# Reading an antibody interface on a bacterial DUF1905 protein

The surface our antibody covers on this bacterial DUF1905 domain-containing protein is a set of strands and their adjoining loops, where hydrophobic side chains lie among charged ones.

Target sequence: MTNAPRRFTGTLTESGSRAFVELPFDPDDAWGPKDRHYVAGHVGGRRFRGVLDRTALGFVLPLGPAWRRDNGIVPGATIDVELVPEGPLVESLDADIATALDAAPKAGSLFRSIAPFYRKNFVRWITSAKRPETRSARIAEMVNLLATGKIER

Starting antibody Fv: VH: QVQLVQSGGEVKKPGASVKVSCKASGYTFTDLAISWVRQAPGQGLEWMGWIREKFNRTKYAQKVQGRVSMTIDTHTSTANMELRSLRSDDTAVYYCAKPSDNGDHYFLGGGMDVWGQGTTVTVSS VL: DVVMTQSPLSLPVTLGQPASISCRSSQSLLGGFFPDLLSWFQQRPGQSPRRLIYKASNRDSGVPDRFSGSGSGTDFTLKISRVEAEDVGVYYCMQAAHGPATFGGGTKVEIK

Predicted complex (target, then binder):
């Protein structure tokens, strides 16, 4: 398992008011298991950020109506897709933060699964500490919040 | 109109293997996706796994992981499910099921619109 | 795995009277791109299952309009407005929102 980009060609499928591209791979296998896979990359050559959706039958990349309209993409189109997990990734964090998350399986799992906005908020809060004691206390507090299912202070 | 015709019933001893086939008739030139479901005597329905030809992907129920293999032969439009190291609690009717062409994507219907007639597998000493 | 709990397990019904079958999911089937991926199947005695309802409330082609599905999230209901003799059998709900797909334990409908 790596966080390497995945590239594929897909077809924009429409059902009712919903449109999506079906994934030819399992993101849990590719990038590790997560409750939610937040992704970034390119769809039809356009920059993209979004979240994958899971079903019992596979994963899809939803493409919303505003995005489709703004990018001129219609149902039935063949689309080049490149996706990567959206950071901050635990593997790219400062060592003290990454070590604390890895040492707390519940907290680490939740950190990997919440939206990038919340991950960034925790990291900014921790790195804004001027004193090492304050920084260590904030890391411990983040871990405790995440271990109890809370995604913000 | 698509039909799923399964292979005939089988009697097996513990430790043996069984292969159940499921042939799709009608217009089946496109992506073939097959779910496998079993039902022990007097019991409910138990999902075993699915196979999607388009992406050459399989997913198996944890209970049978390591003992089951699912394949599709696109030339004959036939899905096969092989269950190895049979036990008496594998005695069941085995069904294959697929989505229909009812206009919705198969994710929306759970992939189980059209069902085969079932194949009885009996595992006894 | 998501556990689907059906009630009642056995449902004796007088012909012409309504029947109601409940299905409860251990996890919400909302929150994804495809809401309420919940199907209802009928298995008549000696027959293969037949899908009646998909997406909680959408009736399959050829299914009589006396069958209706409702509910959202964790609580779902299949109703038969007026039970007929041909409705005898076991009814199963199934969720496909979370991997793996899982069935309820079944509700046996009988004519009393």
């Amino acid at each position: 398992m790596t966080n390497a980009p995945r590239r594929f060609t897909g077809t924009l499928t429409e059902s009712g008011s919903r449109a999506f591209v079906e994934l030819p791979f399992d993101p849990d296998d590719a990038w590790g298991p997560k409750d939610r896979h937040y992704v970034a990359g390119h769809v039809g050559g356009r920059r993209f950020r979004g979240v994958l959706d899971r079903t019992a039958l596979g994963f899809v990349l939803p493409l919303g109506p505003a995005w489709r309209r703004d990018n001129g993409i219609v149902p039935g189109a063949t689309i080049d897709v490149e996706l990567v997990p959206e950071g901050p990734l635990v593997e790219s964090l400062d060592a003290d933060i990454a070590t604390a998350l890895d040492a707390a399986p519940k907290a680490g799992s939740l950190f990997r699964s919440i939206a990038p906005f919340y991950r960034k908020n925790f990291v900014r809060w921790i790195t804004s500490a001027k004193r090492p004691e304050t920084r260590s206390a904030r890391i411990a507090e983040m871990v405790n919040l995440l271990a109890t299912g809370k995604i913000e202070r | 109109q698509v039909q799923l015709v399964q292979s005939g019933g089988e009697v097996k001893k513990p430790g043996a293997s069984v292969k159940v086939s499921c042939k799709a008739s009608g217009y089946t030139f496109t992506d073939l996706a097959i779910s496998w479901v079993r039902q022990a005597p007097g019991q409910g329905l138990e999902w075993m796994g699915w196979i999607r030809e388009k992406f050459n992907r399989t997913k198996y129920a944890q209970k049978v992981q390591g003992r089951v293999s699912m394949t599709i032969d696109t030339h004959t439009s036939t899905a096969n499910m092989e269950l190895r190291s049979l036990r008496s609690d594998d005695t069941a009717v085995y069904y294959c099921a697929k989505p229909s062409d009812n206009g919705d994507h198969y994710f929306l219907g759970g992939g189980m619109d059209v069902w085969g007639q079932g194949t009885t597998v009996t595992v006894s000493s | 795995d998501v556990v689907m709990t059906q009630s009642p397990l056995s449902l004796p019904v007088t012909l012409g009277q309504p029947a109601s079958i409940s299905c409860r999911s251990s996890q919400s089937l909302l929150g994804g791109f495809f809401p309420d991926l919940l199907s209802w199947f009928q298995q008549r005695p000696g027959q293969s299952p037949r899908r009646l309802i998909y997406k909680a409330s959408n009736r399959d082609s050829g299914v009589p309009d006396r069958f209706s599905g409702s509910g959202s999230g964790t609580d779902f209901t299949l109703k038969i407005s007026r039970v007929e003799a041909e409705d005898v059998g076991v009814y199963y709900c199934m969720q496909a929102a979370h991997g793996p797909a899982t069935f309820g334990g079944g509700t046996k409908v009988e004519i009393k």

Every structure here, and every gain, loss or neutral effect, is a computational estimate rather than a measurement. H: and L: mark the antibody's heavy and light chains, target residues have no prefix, and numbering is sequential along each chain. Each candidate is built from and compared with the parent sequence, our best design so far.

## L:H98Y

Does L:H98Y weaken binding? No, it is predicted to strengthen it, and this candidate becomes the parent sequence. The CDR-L3 histidine only grazes A56, and tyrosine finds no lasting contact, so local interactions do not explain the gain. The pose shifts: H:R52 hydrogen-bonds to the L57 backbone, H:Y106 meets S15 and H:L108 meets F20, while H:H105 leaves T13 and F20.

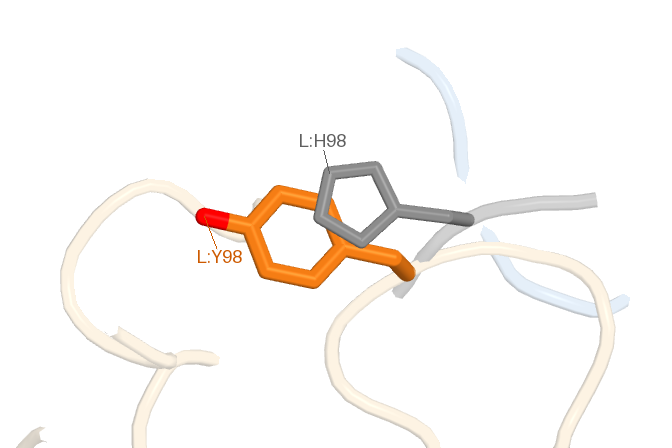
L:H98Y, with the old side chain gray and the new one orange; target residues, blue in close-ups, are too distant to appear here. Here and below, any dashes link polar atoms that lie close in one sampled model; a bond that most other predictions lack is treated as absent in the text.

## H:A33I/H:W50D/L:F33L

Is the H:A33I/H:W50D/L:F33L candidate worse at binding than the parent sequence? Yes, far worse in the prediction. H:I33 rests against L57, but aspartate in CDR-H2 loses the hydrogen bond from H:W50 to the A56 backbone. In CDR-L1, leucine keeps R18 and D53 but gives up F20, T55, V60 and P62. Either loss could matter, as could placing a charge beside hydrophobic L57.

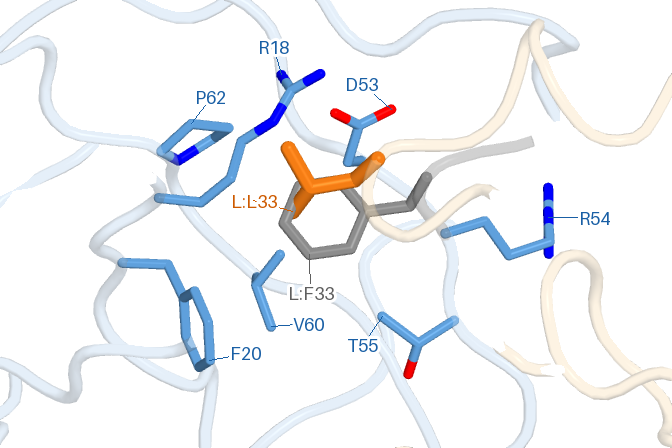
L:F33L with target residues including R18, F20, D53 and P62.

## H:K54V/H:G109P

Is H:K54V/H:G109P a neutral change? No, it is detrimental to modelled binding. Valine removes the salt bridge from H:K54 to E22. Proline in CDR-H3 settles against A56 and L57, but the pose moves and the hydrogen bonds from H:W50 and H:R52 to those backbones disappear. The added packing may not repay the lost polar contacts.

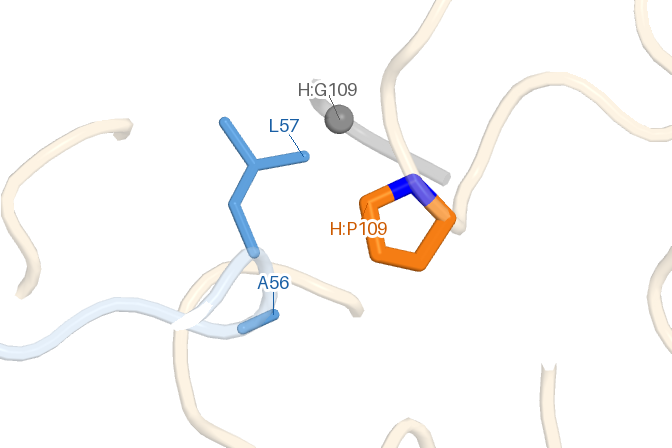
H:G109P beside A56 and L57, with the old binder laid onto the new pose.

## H:A33G/L:F34H

May I ask whether H:A33G/L:F34H is bad news? Yes, very bad news for predicted binding. In the parent sequence, H:A33 brushes L57 and L:F34 lies against S15. Both mutations reduce hydrophobic character, but this candidate cannot be placed reliably on the target, so contacts offer no explanation.

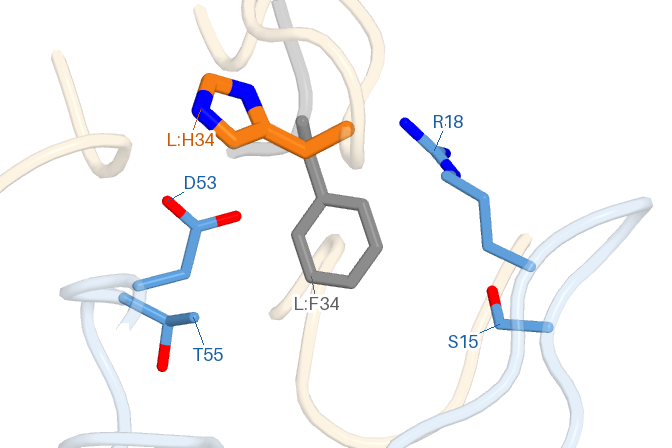
The L:F34H site with S15, R18, D53 and T55.

## H:R57N

What is the verdict on H:R57N? Unfavorable: computed binding is weaker. The long CDR-H2 arginine lies along F25 and D26, whereas asparagine holds onto neither. The pose also shifts, bringing H:K59 near the like-charged R54. These contacts alone do not settle the cause.

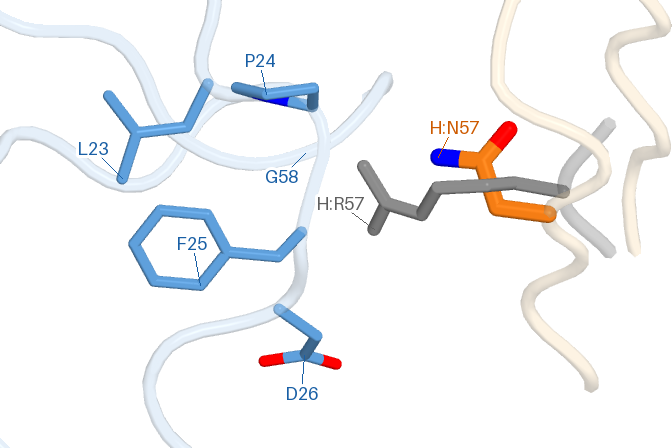
H:R57N near L23, P24, F25 and D26.

## L:F33N

What happens to affinity when L:F33N is introduced? Predicted affinity falls sharply. The phenylalanine spreads across R18, F20, D53, T55, V60 and P62, and with asparagine no trustworthy pose emerges. Because this mutation stands alone, we can infer that a small polar side chain poorly suits this partly hydrophobic patch.

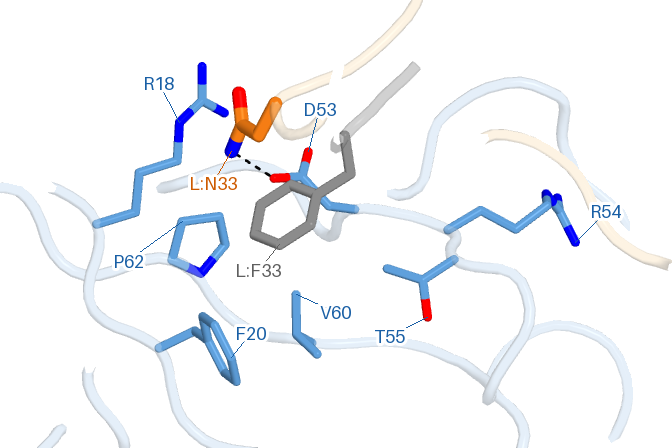
The L:F33N site with R18, F20, D53, V60 and P62.

## H:F55L/H:F107Y/H:G109A

Does H:F55L/H:F107Y/H:G109A weaken binding? No, modelled binding looks about the same, and we keep the parent sequence. H:L55 retains E22 and P24 but loses L23. H:Y107 trades L57 for F20 and E22, hydrogen-bonding to the latter, while H:A109 makes no persistent contact. Since H:L108 leaves F20 and E22, gains and losses may cancel.

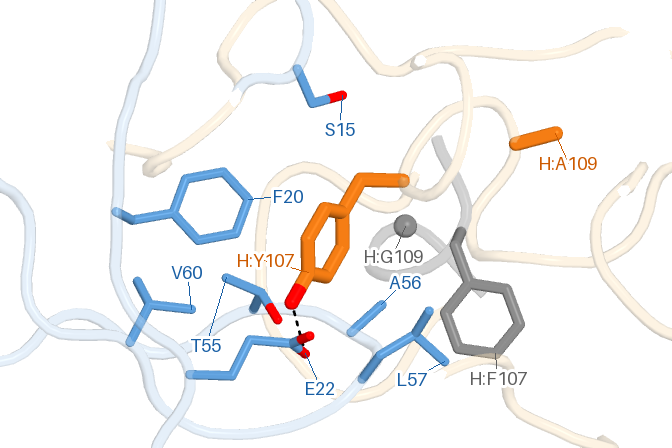
H:F107Y/H:G109A with target residues including F20, E22, A56 and L57.

## H:R57T

Is the H:R57T candidate a poorer binder than the parent sequence? No, they are predicted to be comparable, and the mutation is not kept. Threonine only skims P24 and F25, and H:K59 again approaches R54. Losing the arginine's packing is therefore not enough to explain the asparagine result, and the contacts leave the difference unresolved.

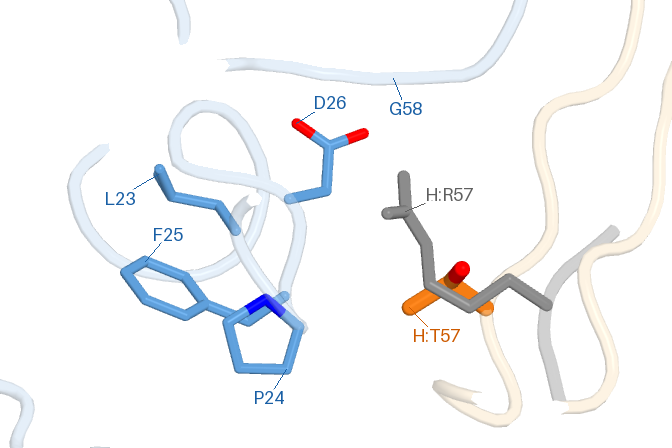
H:R57T near P24, F25 and D26.

## H:R52T/L:F33Y/L:F34G

Is H:R52T/L:F33Y/L:F34G neutral for binding? No, it is computed to be severely detrimental. It removes the arginine that pairs with E22, adds a hydroxyl to the ring facing F20, V60 and P62, and deletes the ring beside S15. With three mutations and no dependable pose, we cannot apportion the damage.

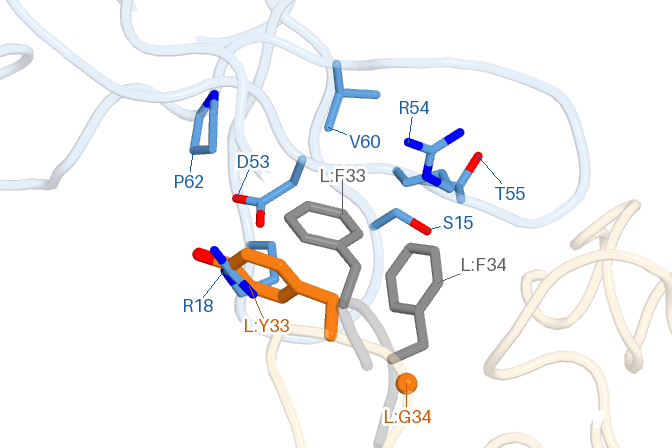
L:F33Y/L:F34G laid onto the earlier design's pose, near S15, R18, D53, V60 and P62.

## H:F55M

Is H:F55M bad news for binding? Yes, the prediction is weaker. Methionine keeps E22 and P24 but loses L23, and the neighboring H:K54 loses its salt bridge to E22. That second loss may matter, since leucine also gave up L23 in the roughly neutral triple candidate.

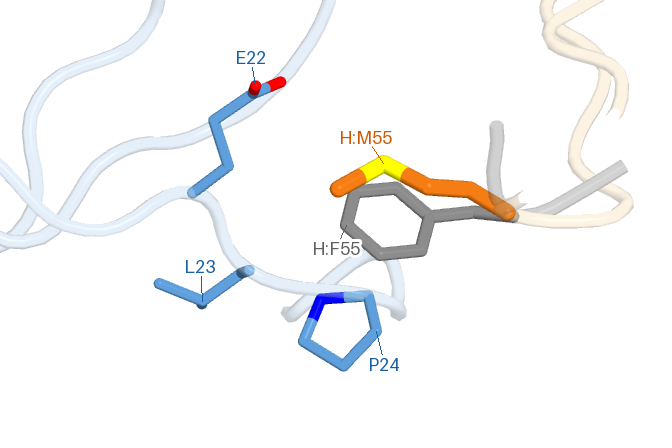
H:F55M beside E22, L23 and P24.

## H:F55L/H:G109L/L:F33L

What is the verdict on H:F55L/H:G109L/L:F33L? Unfavorable: we expect weaker binding. In a shifted pose, H:L55 keeps only P24 and H:L109 finds no stable partner. L:L33 makes backbone hydrogen bonds with R18 and D53, but its packing shrinks to P62. Thinner coverage at both former phenylalanine sites is a plausible cause.

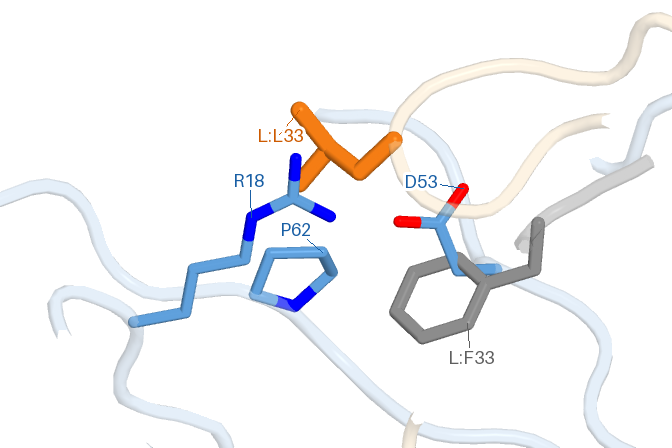
L:F33L with R18, D53 and P62, the old binder laid onto the new pose.

## H:A33M/L:F33I/L:A97Y

What happens to affinity with H:A33M/L:F33I/L:A97Y? Computed affinity rises, and all three mutations enter the parent sequence. The pose shifts, and H:M33 leans on L57. L:I33 keeps R18, F20, D53 and P62, so an aromatic ring is apparently not essential there. Where alanine had no regular partner, L:Y97 hydrogen-bonds to D53, lies against R54 and pairs backbone to backbone with A56. These contacts look useful, though no mutation can take sole credit.

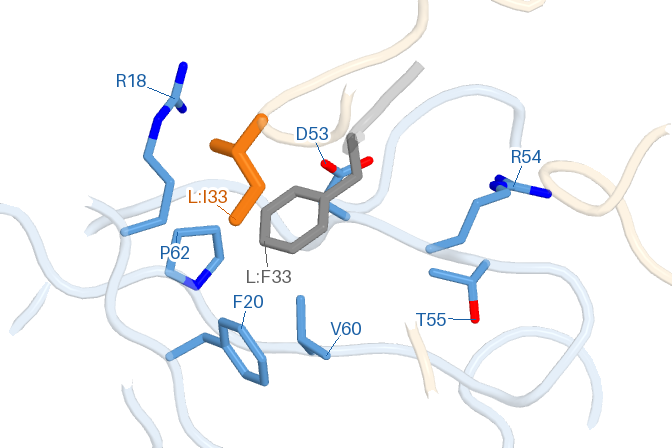
L:F33I with target residues including R18, F20, D53 and P62.

## L:G32S/L:Y97F

Does L:G32S/L:Y97F weaken binding? Yes, greatly, according to the prediction. Serine adds hydrogen bonds to D53, which glycine scarcely reached. Phenylalanine keeps R54 but, lacking the hydroxyl, loses its own bond to D53. The backbone bonds from L:Y97 and L:A96 to A56 also vanish, suggesting that serine cannot compensate for a loosened CDR-L3.

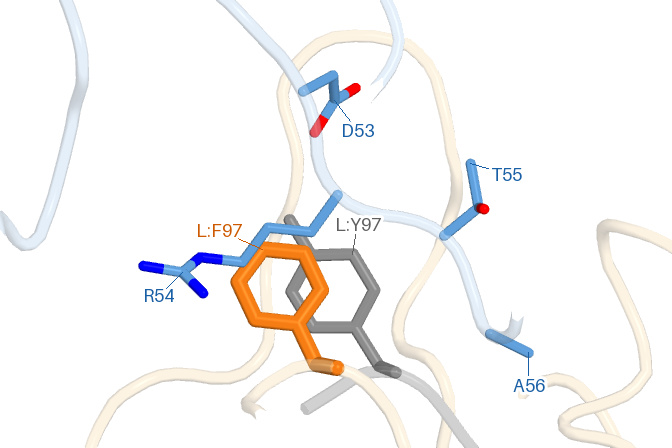
L:Y97F beside D53, R54, T55 and A56.

## H:H105N/L:F34I/L:Y98Q

Is the H:H105N/L:F34I/L:Y98Q candidate worse than the parent sequence? Yes, its modelled binding is far worse. H:N105 lets go of T13, and L:Q98 hardly reaches R54, where tyrosine now rests. L:F34 has come to cover F20, D53, R54, T55 and V60, whereas isoleucine merely brushes R18 and D53. Each lost ring takes packing with it, so the cost may be shared.

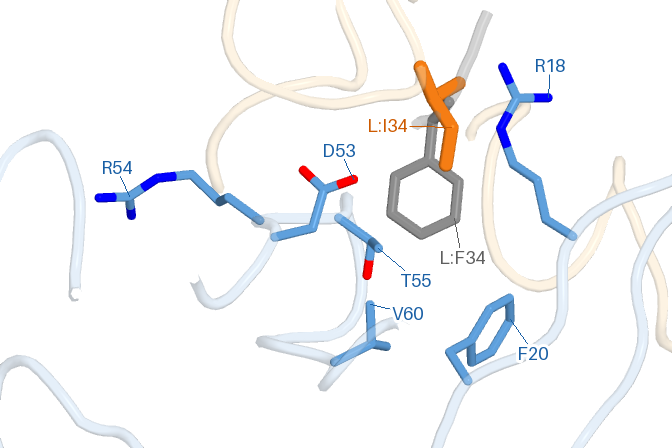
L:F34I with R18, F20, D53, R54, T55 and V60.

## H:G109E

Is H:G109E a neutral change? No, it benefits predicted binding and joins the parent sequence. Glycine has no lasting contact here, while glutamate forms a salt bridge with R18. CDR-H3 also trades contacts: H:L108 engages E22, T55 and L57 as H:F107 leaves T55, L57 and V60. Charge pairing probably helps, something the proline, alanine and leucine tried here in earlier combinations could not offer.

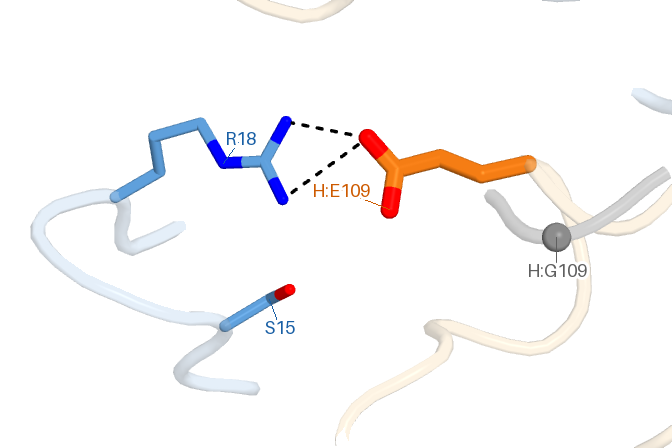
H:G109E near S15 and R18.

## H:M33A/L:G32I

Would you call H:M33A/L:G32I bad news? No, it is good news for computed binding, and both mutations are kept. The restored H:A33 still contacts L57. L:I32 preserves glycine's backbone hydrogen bond to D53 and adds packing against R36, V51 and D53. Nearby, the L:L30 and L:F34 backbones bond to R36 and D53, respectively. The broader CDR-L1 footprint is a likely explanation, although neither mutation is tested alone.

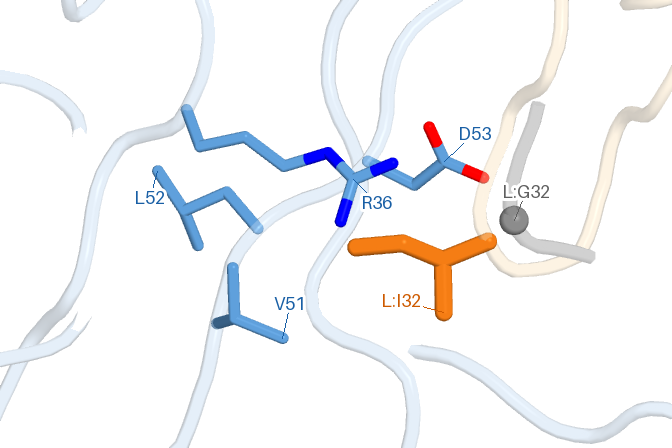
L:G32I with R36, V51, L52 and D53.

## What this target wants from a binder

That candidate is the best overall, predicted to bind far better than the start, with a confidently modelled interface. It carries H:G109E/L:G32I/L:F33I/L:A97Y/L:H98Y.

Final sequence: VH: QVQLVQSGGEVKKPGASVKVSCKASGYTFTDLAISWVRQAPGQGLEWMGWIREKFNRTKYAQKVQGRVSMTIDTHTSTANMELRSLRSDDTAVYYCAKPSDNGDHYFLEGGMDVWGQGTTVTVSS VL: DVVMTQSPLSLPVTLGQPASISCRSSQSLLGIIFPDLLSWFQQRPGQSPRRLIYKASNRDSGVPDRFSGSGSGTDFTLKISRVEAEDVGVYYCMQAYYGPATFGGGTKVEIK

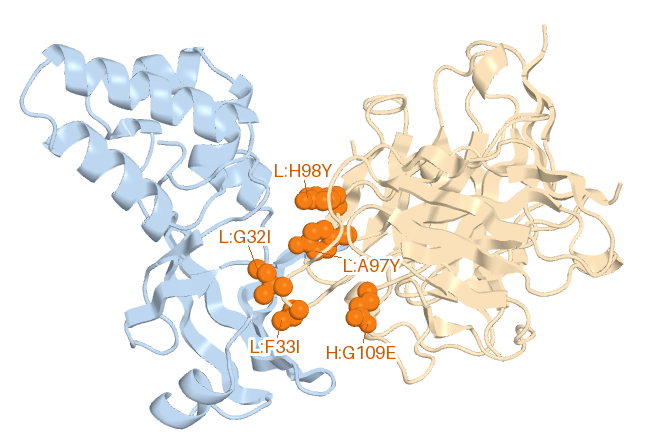
The final complex, target pale blue and binder pale orange, with side chains that differ from the start as orange spheres.

The predictions favor a hydrophobic CDR-L1, with L:I32 against R36 and V51, L:I33 against F20 and P62, and aromatic L:F34 over F20, T55 and V60, all offering backbone hydrogen bonds to D53. In CDR-L3 they favor tyrosines: L:Y97 bonds to D53 and the A56 backbone, and L:Y98 lies along R54.

On the heavy chain, they favor complementary charges, with acidic H:E109 facing R18 and basic H:R52 and H:K54 facing E22. Bulky rings complete the interface, H:W50 at A56 and L57 and H:F55 along E22 to P24. H:R57 tolerates threonine but fares worse as asparagine.

They argue against a small polar residue in place of L:I33 and methionine in place of H:F55. More tentatively, because the evidence comes from combined mutations, they discourage replacing L:I33 with leucine, removing the rings of H:W50 or L:F34, dropping the L:Y97 hydroxyl, or taking away the positive charges beside E22.